User: A tryptophan sits in a loop at the binding site of this target, an EfeO-type cupredoxin-like domain-containing protein from the Terrabacteria group. The sequence may cover just one domain.

The target is: MTVTEHEWAIQLPSEIPSGAVTFSVKNDGAVEHNFVIQETEQRLDGIQPGQTKTLQATLQPGTYNIVCDIPGHSEAGMKATVTVK

The starting nanobody is: EVQLVESGGGLVQAGGSLRLSCAASGSTFDYLPIGWYRQAPGKQRVVVASIFNGGITDYSNSVKGRFTISRDNAKNTVYLQMNSLKPEDTAVYYCWLLSPAREEYWGQGTQVTVSS

Modelled complex:
């Protein structure tokens, strides 16, 4: 699962299959970002410009909120909702 | 309509300082994300510094410790104090604002040239 982050968006598919998923999160921006699944509290921290980090998760069907929770970033647009089916 | 007007660019020797100003008009902007981007020759426009609601600031790694963003809400103006300038800071600097409707507004840009 490819995720791209830049100022000020998190780009990923709006719907994904349930079960085991690997998020490959690339920071295409100029500032540090993170990747937080709010409902499970799983996270990647310290994603520097140009860096890719991966997160493995097992997700049940439902709606999940993805944010960059570095102060100011989610308010500027670093958030997305994904539906797991 | 929101308008952003930059000023303060120019030519400066390496190690020098400049202060950029961005005057915003068309609404009160004291809670909106506002900041600075730059575009060096042949490169993409990238964020330099941002100031968010509550006065929270964020900086690109290349300028941390050298640049300071600030906002004067009474004047509806954001500033970028640029110290310890390097030739790599040579770029057109753009003021940027994100409206409540998630619309981006850009200034016309001001040239900063840092000579060695």
């Amino acid at each position: 699962m490819t995720v791209t982050e830049h100022e000020w968006a998190i780009q990923l598919p709006s719907e994904i299959p349930s079960g085991a998923v690997t998020f490959s999160v690339k920071n295409d921006g100029a500032v540090e970002h993170n990747f937080v699944i709010q409902e499970t509290e799983q996270r990647l921290d310290g994603i520097q410009p140009g860096q890719t980090k991966t997160l493995q998760a097992t997700l049940q069907p439902g709606t999940y909120n993805i944010v960059c929770d570095i102060p100011g970033h989610s308010e500027a647009g670093m958030k997305a909702t994904v539906t797991v089916k | 309509e929101v308008q952003l007007v930059e000023s303060g660019g120019g030519l400066v020797q390496a190690g020098g300082s400049l202060r950029l100003s961005c005057a915003a008009s068309g609404s009160t902007f004291d809670y909106l994300p506002i900041g600075w981007y730059r575009q060096a020759p042949g490169k993409q426009r990238v964020v330099v510094a941002s100031i968010f609601n509550g006065g929270i600031t964020d900086y690109s790694n290349s300028v941390k410790g050298r640049f300071t963003i600030s906002r004067d809400n009474a004047k509806n103006t954001v500033y970028l104090q640029m110290n310890s300038l390097k030739p790599e800071d040579t770029a057109v600097y753009y003021c940027w604002l994100l409206s409540p409707a998630r619309e981006e507004y850009w200034g016309q840009g001001t040239q900063v040239t840092v000579s060695s």

With both chains numbered sequentially, rather than by an antibody scheme, how does the binder meet that tryptophan, W8?

Model: Every structure and outcome here comes from computation, not from an assay. Target W8 hydrogen-bonds with the binder's framework Y37 and lies against F52 of CDR2 and W96 of CDR3. Nearby, the binder reaches target P71 and G72 in a loop, and the helical residues H73, E75 and A76. Each mutant is compared with the parent sequence, meaning the best design so far.

User: What happens with F52I and I56L, both in CDR2?

Model: The pair is predicted to diminish binding sharply. In the parent sequence, F52 rests against target W8, G72 and H73, while I56 meets P71. The mutant has no reliable pose, so its contacts are unknown. Isoleucine may be a poor substitute for a flat ring, but the reshaped side chain at 56 could also matter.

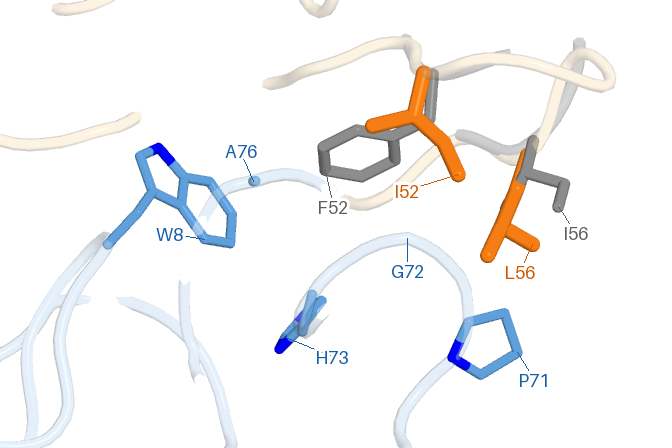
F52I and I56L are overlaid on the parent pose near target W8, P71, G72 and H73, with old side chains gray, new ones orange and target residues blue. In every panel, a dashed line is a polar contact in that particular model; the text goes by what most predictions agree on, which may be fewer bonds.

User: And F52L with Y59R, also in CDR2?

Model: This mutant, too, is predicted to diminish binding greatly, and it cannot be placed with confidence. Leucine keeps position 52 hydrophobic but lacks the aromatic face that meets target W8 and H73. Y59 only grazes target V31, though a new positive charge there may have its own cost.

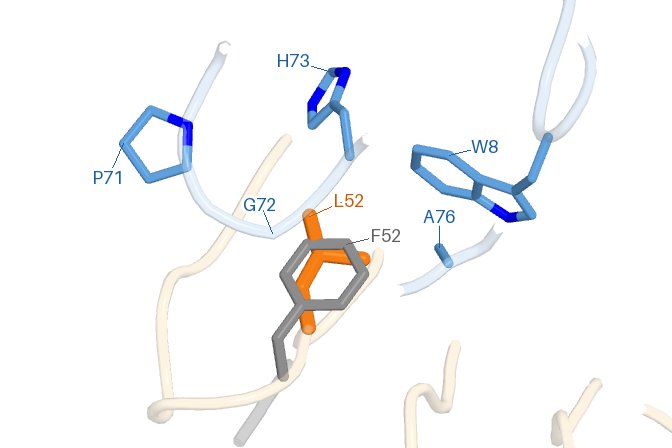
F52L is shown with target W8, P71, G72, H73 and A76.

User: What about L98V and R102D in CDR3?

Model: Together they are predicted to diminish binding severely. L98 normally contacts target A76, and R102 hydrogen-bonds to the backbone of target E75. Valine has less reach, and aspartate cannot donate that bond and might be repelled by E75. With no dependable pose, both explanations remain inferences.

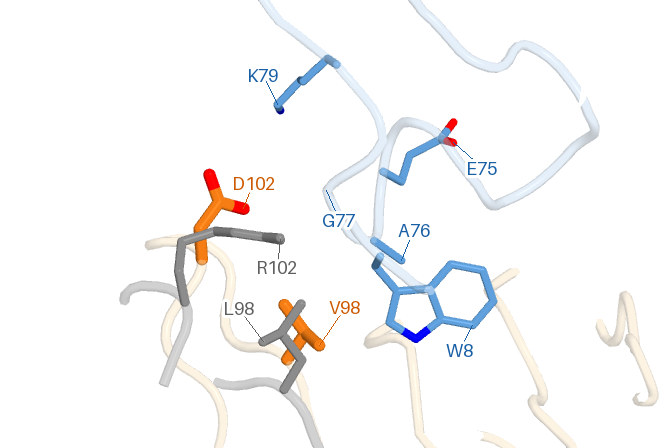
R102D and L98V appear near target E75, A76, G77 and K79.

User: How does F52D with R102Y fare?

Model: It is predicted to diminish binding by a wide margin, and its placement is uncertain. Aspartate would put a charge where a ring lies against target W8, G72 and H73, which is probably costly. Tyrosine also replaces the arginine that bonds to the E75 backbone, so the blame cannot be divided.

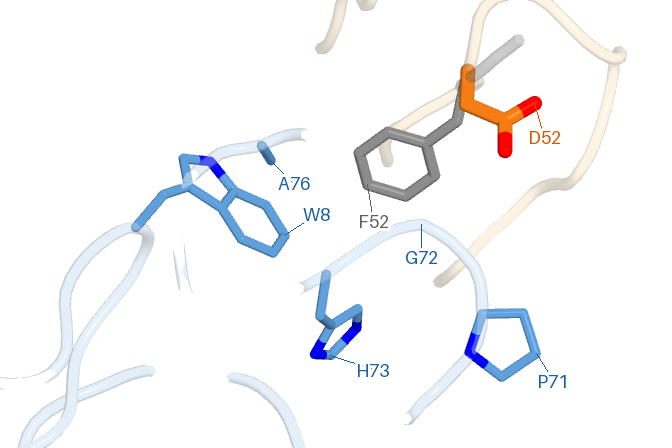
F52D is overlaid on the parent pose beside target W8, G72 and H73.

User: What does D58A do by itself in CDR2?

Model: It is predicted to diminish binding. D58 hydrogen-bonds to target H73, whereas alanine cannot, and merely brushes W8. Binder F52 loses its contact with H73 as well. This suggests that the aspartate both supplies a polar bond and helps keep the histidine against the binder's ring.

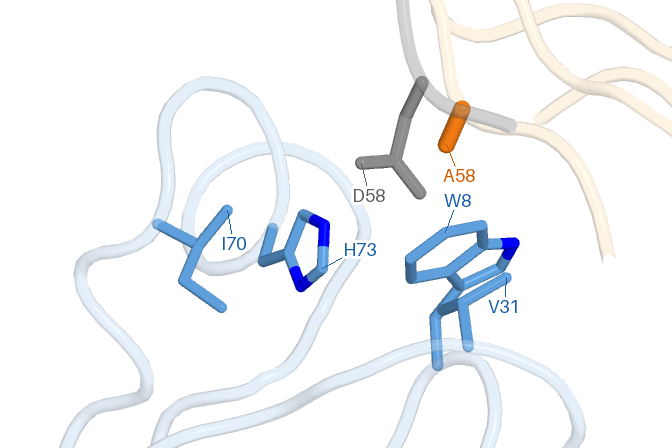
D58A is shown with target W8, V31, I70 and H73.

User: What about S50V and Y59V in CDR2?

Model: These are predicted to boost binding. S50 hardly reaches target W8, but valine settles against it, adding nonpolar surface beside the indole ring. Position 59 makes only glancing contact with target V31 before and after. The contacts point toward S50V, although neither mutation is tested alone. Both are carried into the parent sequence.

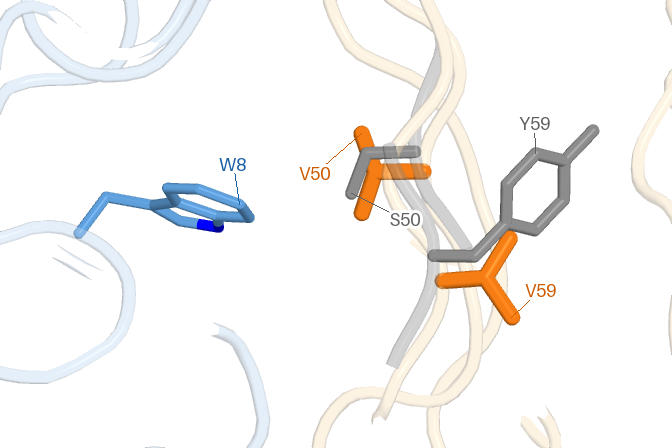
The S50V and Y59V mutant is shown with target W8.

User: What does F52M do to that parent sequence?

Model: On its own, it is predicted to diminish binding markedly. Methionine still meets target W8 and G72 but loses H73, and a new contact between binder D58 and H73 does not compensate. A flexible hydrophobic chain seems unable to replace a broad, rigid ring here.

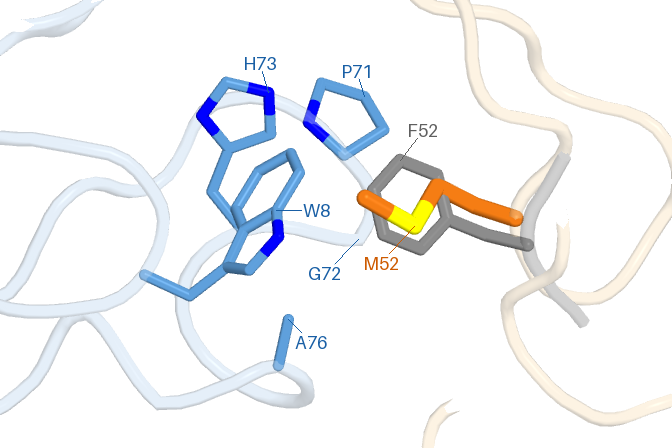
F52M is drawn among target W8, P71, G72, H73 and A76.

User: And F52I combined with R102F?

Model: The combination is predicted to diminish binding steeply, and no trustworthy pose emerges. It removes the ring beside target W8, G72 and H73, and also changes R102, which now lies against target G77. The result fits a need for an aromatic residue at 52 without isolating it.

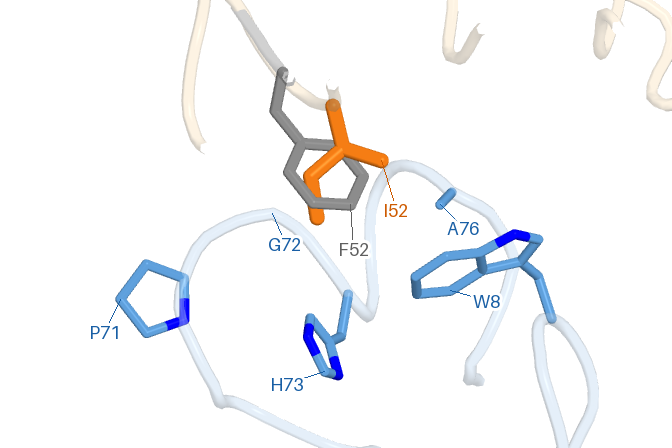
F52I is seen beside target W8, G72 and H73.

User: What comes of V50E and I56V?

Model: They are predicted to diminish binding heavily, leaving the arrangement of the complex unclear. Glutamate would bring a charge to the nonpolar contact with target W8, in the neighborhood of acidic E7. Valine at 56 has one carbon fewer to offer target P71. Either could contribute.

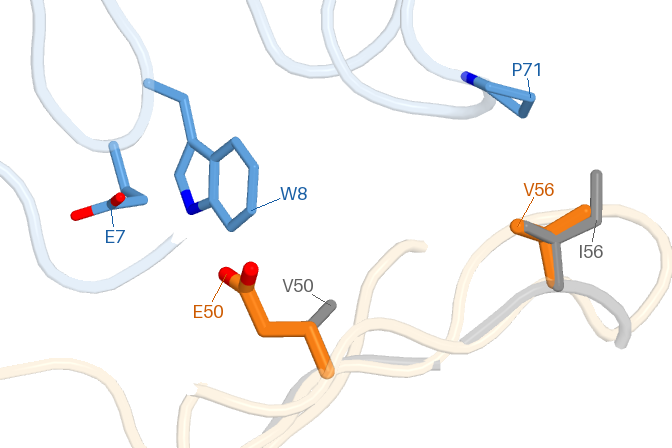
V50E and I56V are overlaid on the parent pose near target E7, W8 and P71.

User: How about D58Y alone?

Model: This single mutation is predicted to diminish binding drastically. In the parent sequence, D58 sits against target V31 and hydrogen-bonds to H73. The mutant yields no credible pose, but a much larger, uncharged side chain probably cannot reproduce that short polar link.

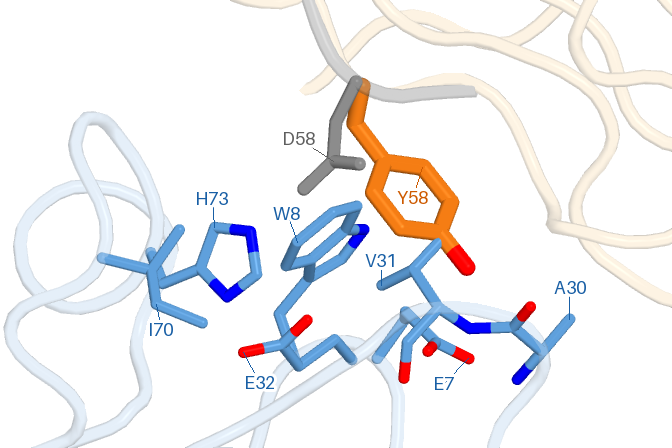
D58Y is overlaid on the parent pose near target V31, I70 and H73.

User: What if V50Y and V59W go in together?

Model: The two are predicted to diminish binding substantially, and the binder's position is unresolved. V50 already reaches target W8, so tyrosine may crowd it. Tryptophan also adds bulk at 59, where valine only skims target V31, and its effect cannot be separated.

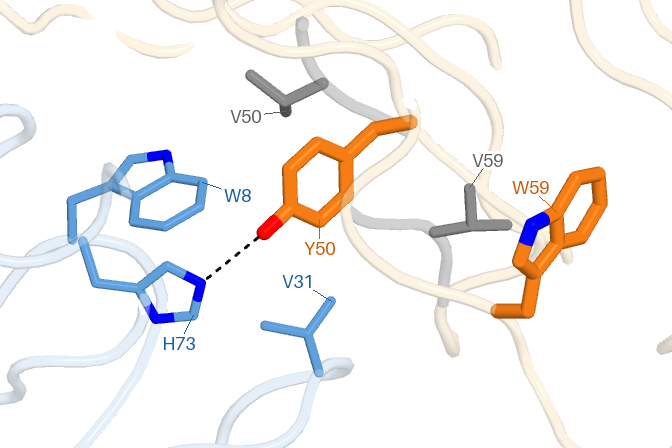
V50Y and V59W are shown with target W8, V31 and H73.

User: What about D58Y paired with R102M?

Model: That pairing is predicted to diminish binding greatly. Y58 lies against target I70, P71 and H73 and hydrogen-bonds to the P71 backbone, but the bond to H73 and the V31 contact are gone. M102 meets target A76 instead of G77. Binder F52 also gains A76, while I56 loses P71. The new contacts apparently do not repay the lost ones, consistent with a preference for aspartate at 58.

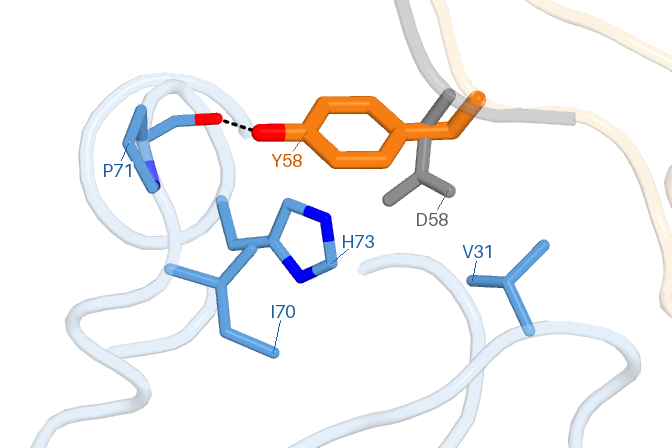
D58Y is shown with target V31, I70, P71 and H73.

User: And F52Y with D58R?

Model: This mutant is predicted to diminish binding sharply and has no well-defined pose. Tyrosine keeps a ring for target W8, G72 and H73 but adds a hydroxyl, while arginine lengthens and reverses the charge of H73's hydrogen-bond partner. D58R could account for the loss, so this says little about tyrosine at 52.

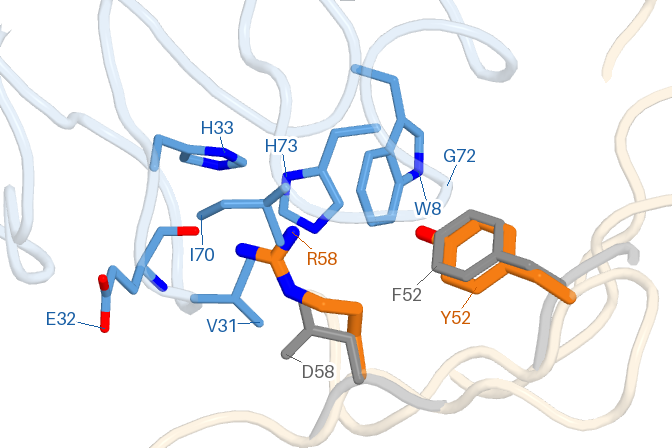
F52Y and D58R are overlaid on the parent pose near target W8, V31, G72 and H73.

User: What does F52W do?

Model: It is predicted to boost binding. Tryptophan keeps the contacts with target W8, G72 and H73 and extends to A76, although binder S60 loses touch with target A30. The larger aromatic face probably covers this patch more fully. F52W joins S50V and Y59V in the parent sequence.

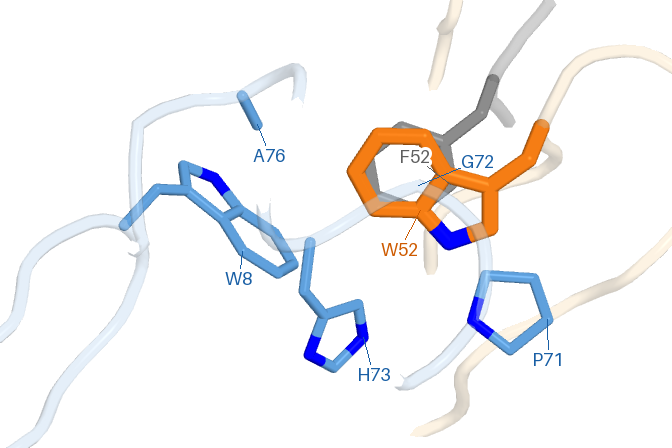
F52W is shown with target W8, P71, G72, H73 and A76.

User: How do D58Y and the CDR3 mutation W96P fare?

Model: They are predicted to diminish binding severely, with no convincing pose. Tyrosine again replaces the aspartate that bonds to target H73. Proline removes a ring from beside target W8 and may distort the backbone at the base of CDR3. Since D58Y alone is already costly in the previous parent sequence, proline's share is unknown.

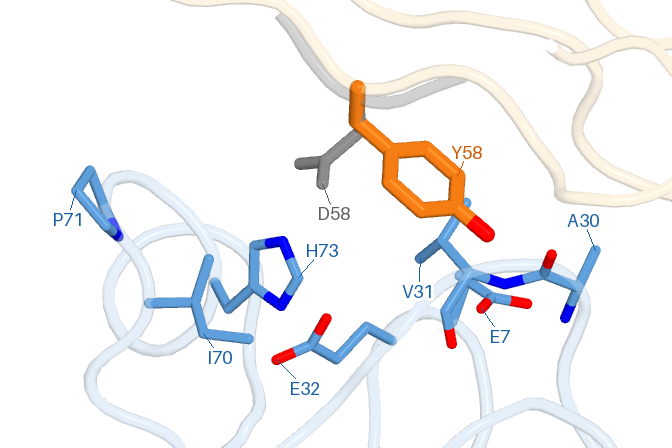
D58Y is overlaid on the parent pose near target V31, I70, P71 and H73.

User: What about V59G?

Model: It is predicted to diminish binding. Valine and glycine both make only marginal contact with target V31, and binder S60 regains A30, so the contacts do not explain the result. Glycine might loosen the backbone next to D58.

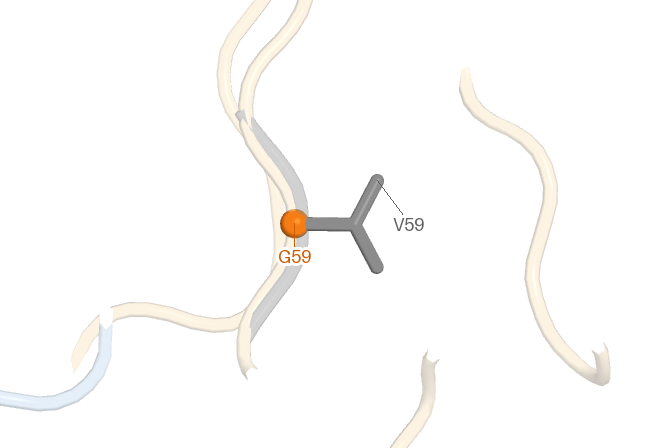
V59G is shown with no target residue close enough to draw.

User: Which design is best overall?

Model: The one carrying S50V, F52W and Y59V. Together they are predicted to boost binding greatly over the start, and the modelled interface is confident.

Its sequence is: EVQLVESGGGLVQAGGSLRLSCAASGSTFDYLPIGWYRQAPGKQRVVVAVIWNGGITDVSNSVKGRFTISRDNAKNTVYLQMNSLKPEDTAVYYCWLLSPAREEYWGQGTQVTVSS

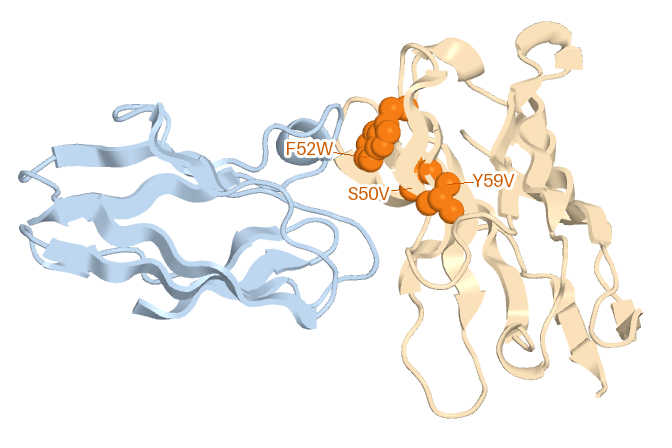
The final complex has the target in pale blue and the binder in pale orange, with the side chains at 50, 52 and 59 as orange spheres.

User: What does this target want from a binder?

Model: The predictions favor surrounding target W8 with nonpolar side chains, here V50, W52 and W96, with Y37 providing a hydrogen bond. Position 52 does best with a broad aromatic ring that also spans target G72, H73 and A76. Position 58 favors a short hydrogen-bond partner for H73, with aspartate the best of those tried. These two positions have the clearest support from single mutations.

Around that core, binder I56 and L98 offer hydrophobic contacts to target P71 and A76. In the framework, V47 meets target E7, while N61 hydrogen-bonds to Q48, touches P49 and makes a backbone-to-backbone bond with A30. None of these is tested alone. Neither is R102, which ends up near the like charge of target K79, although every mutant that replaces it fares poorly.

The predictions argue against methionine at 52, alanine or tyrosine at 58, and glycine at 59. Less certainly, because these come with other mutations, they disfavor other nonaromatic residues at 52 and a charged or bulky side chain at 50.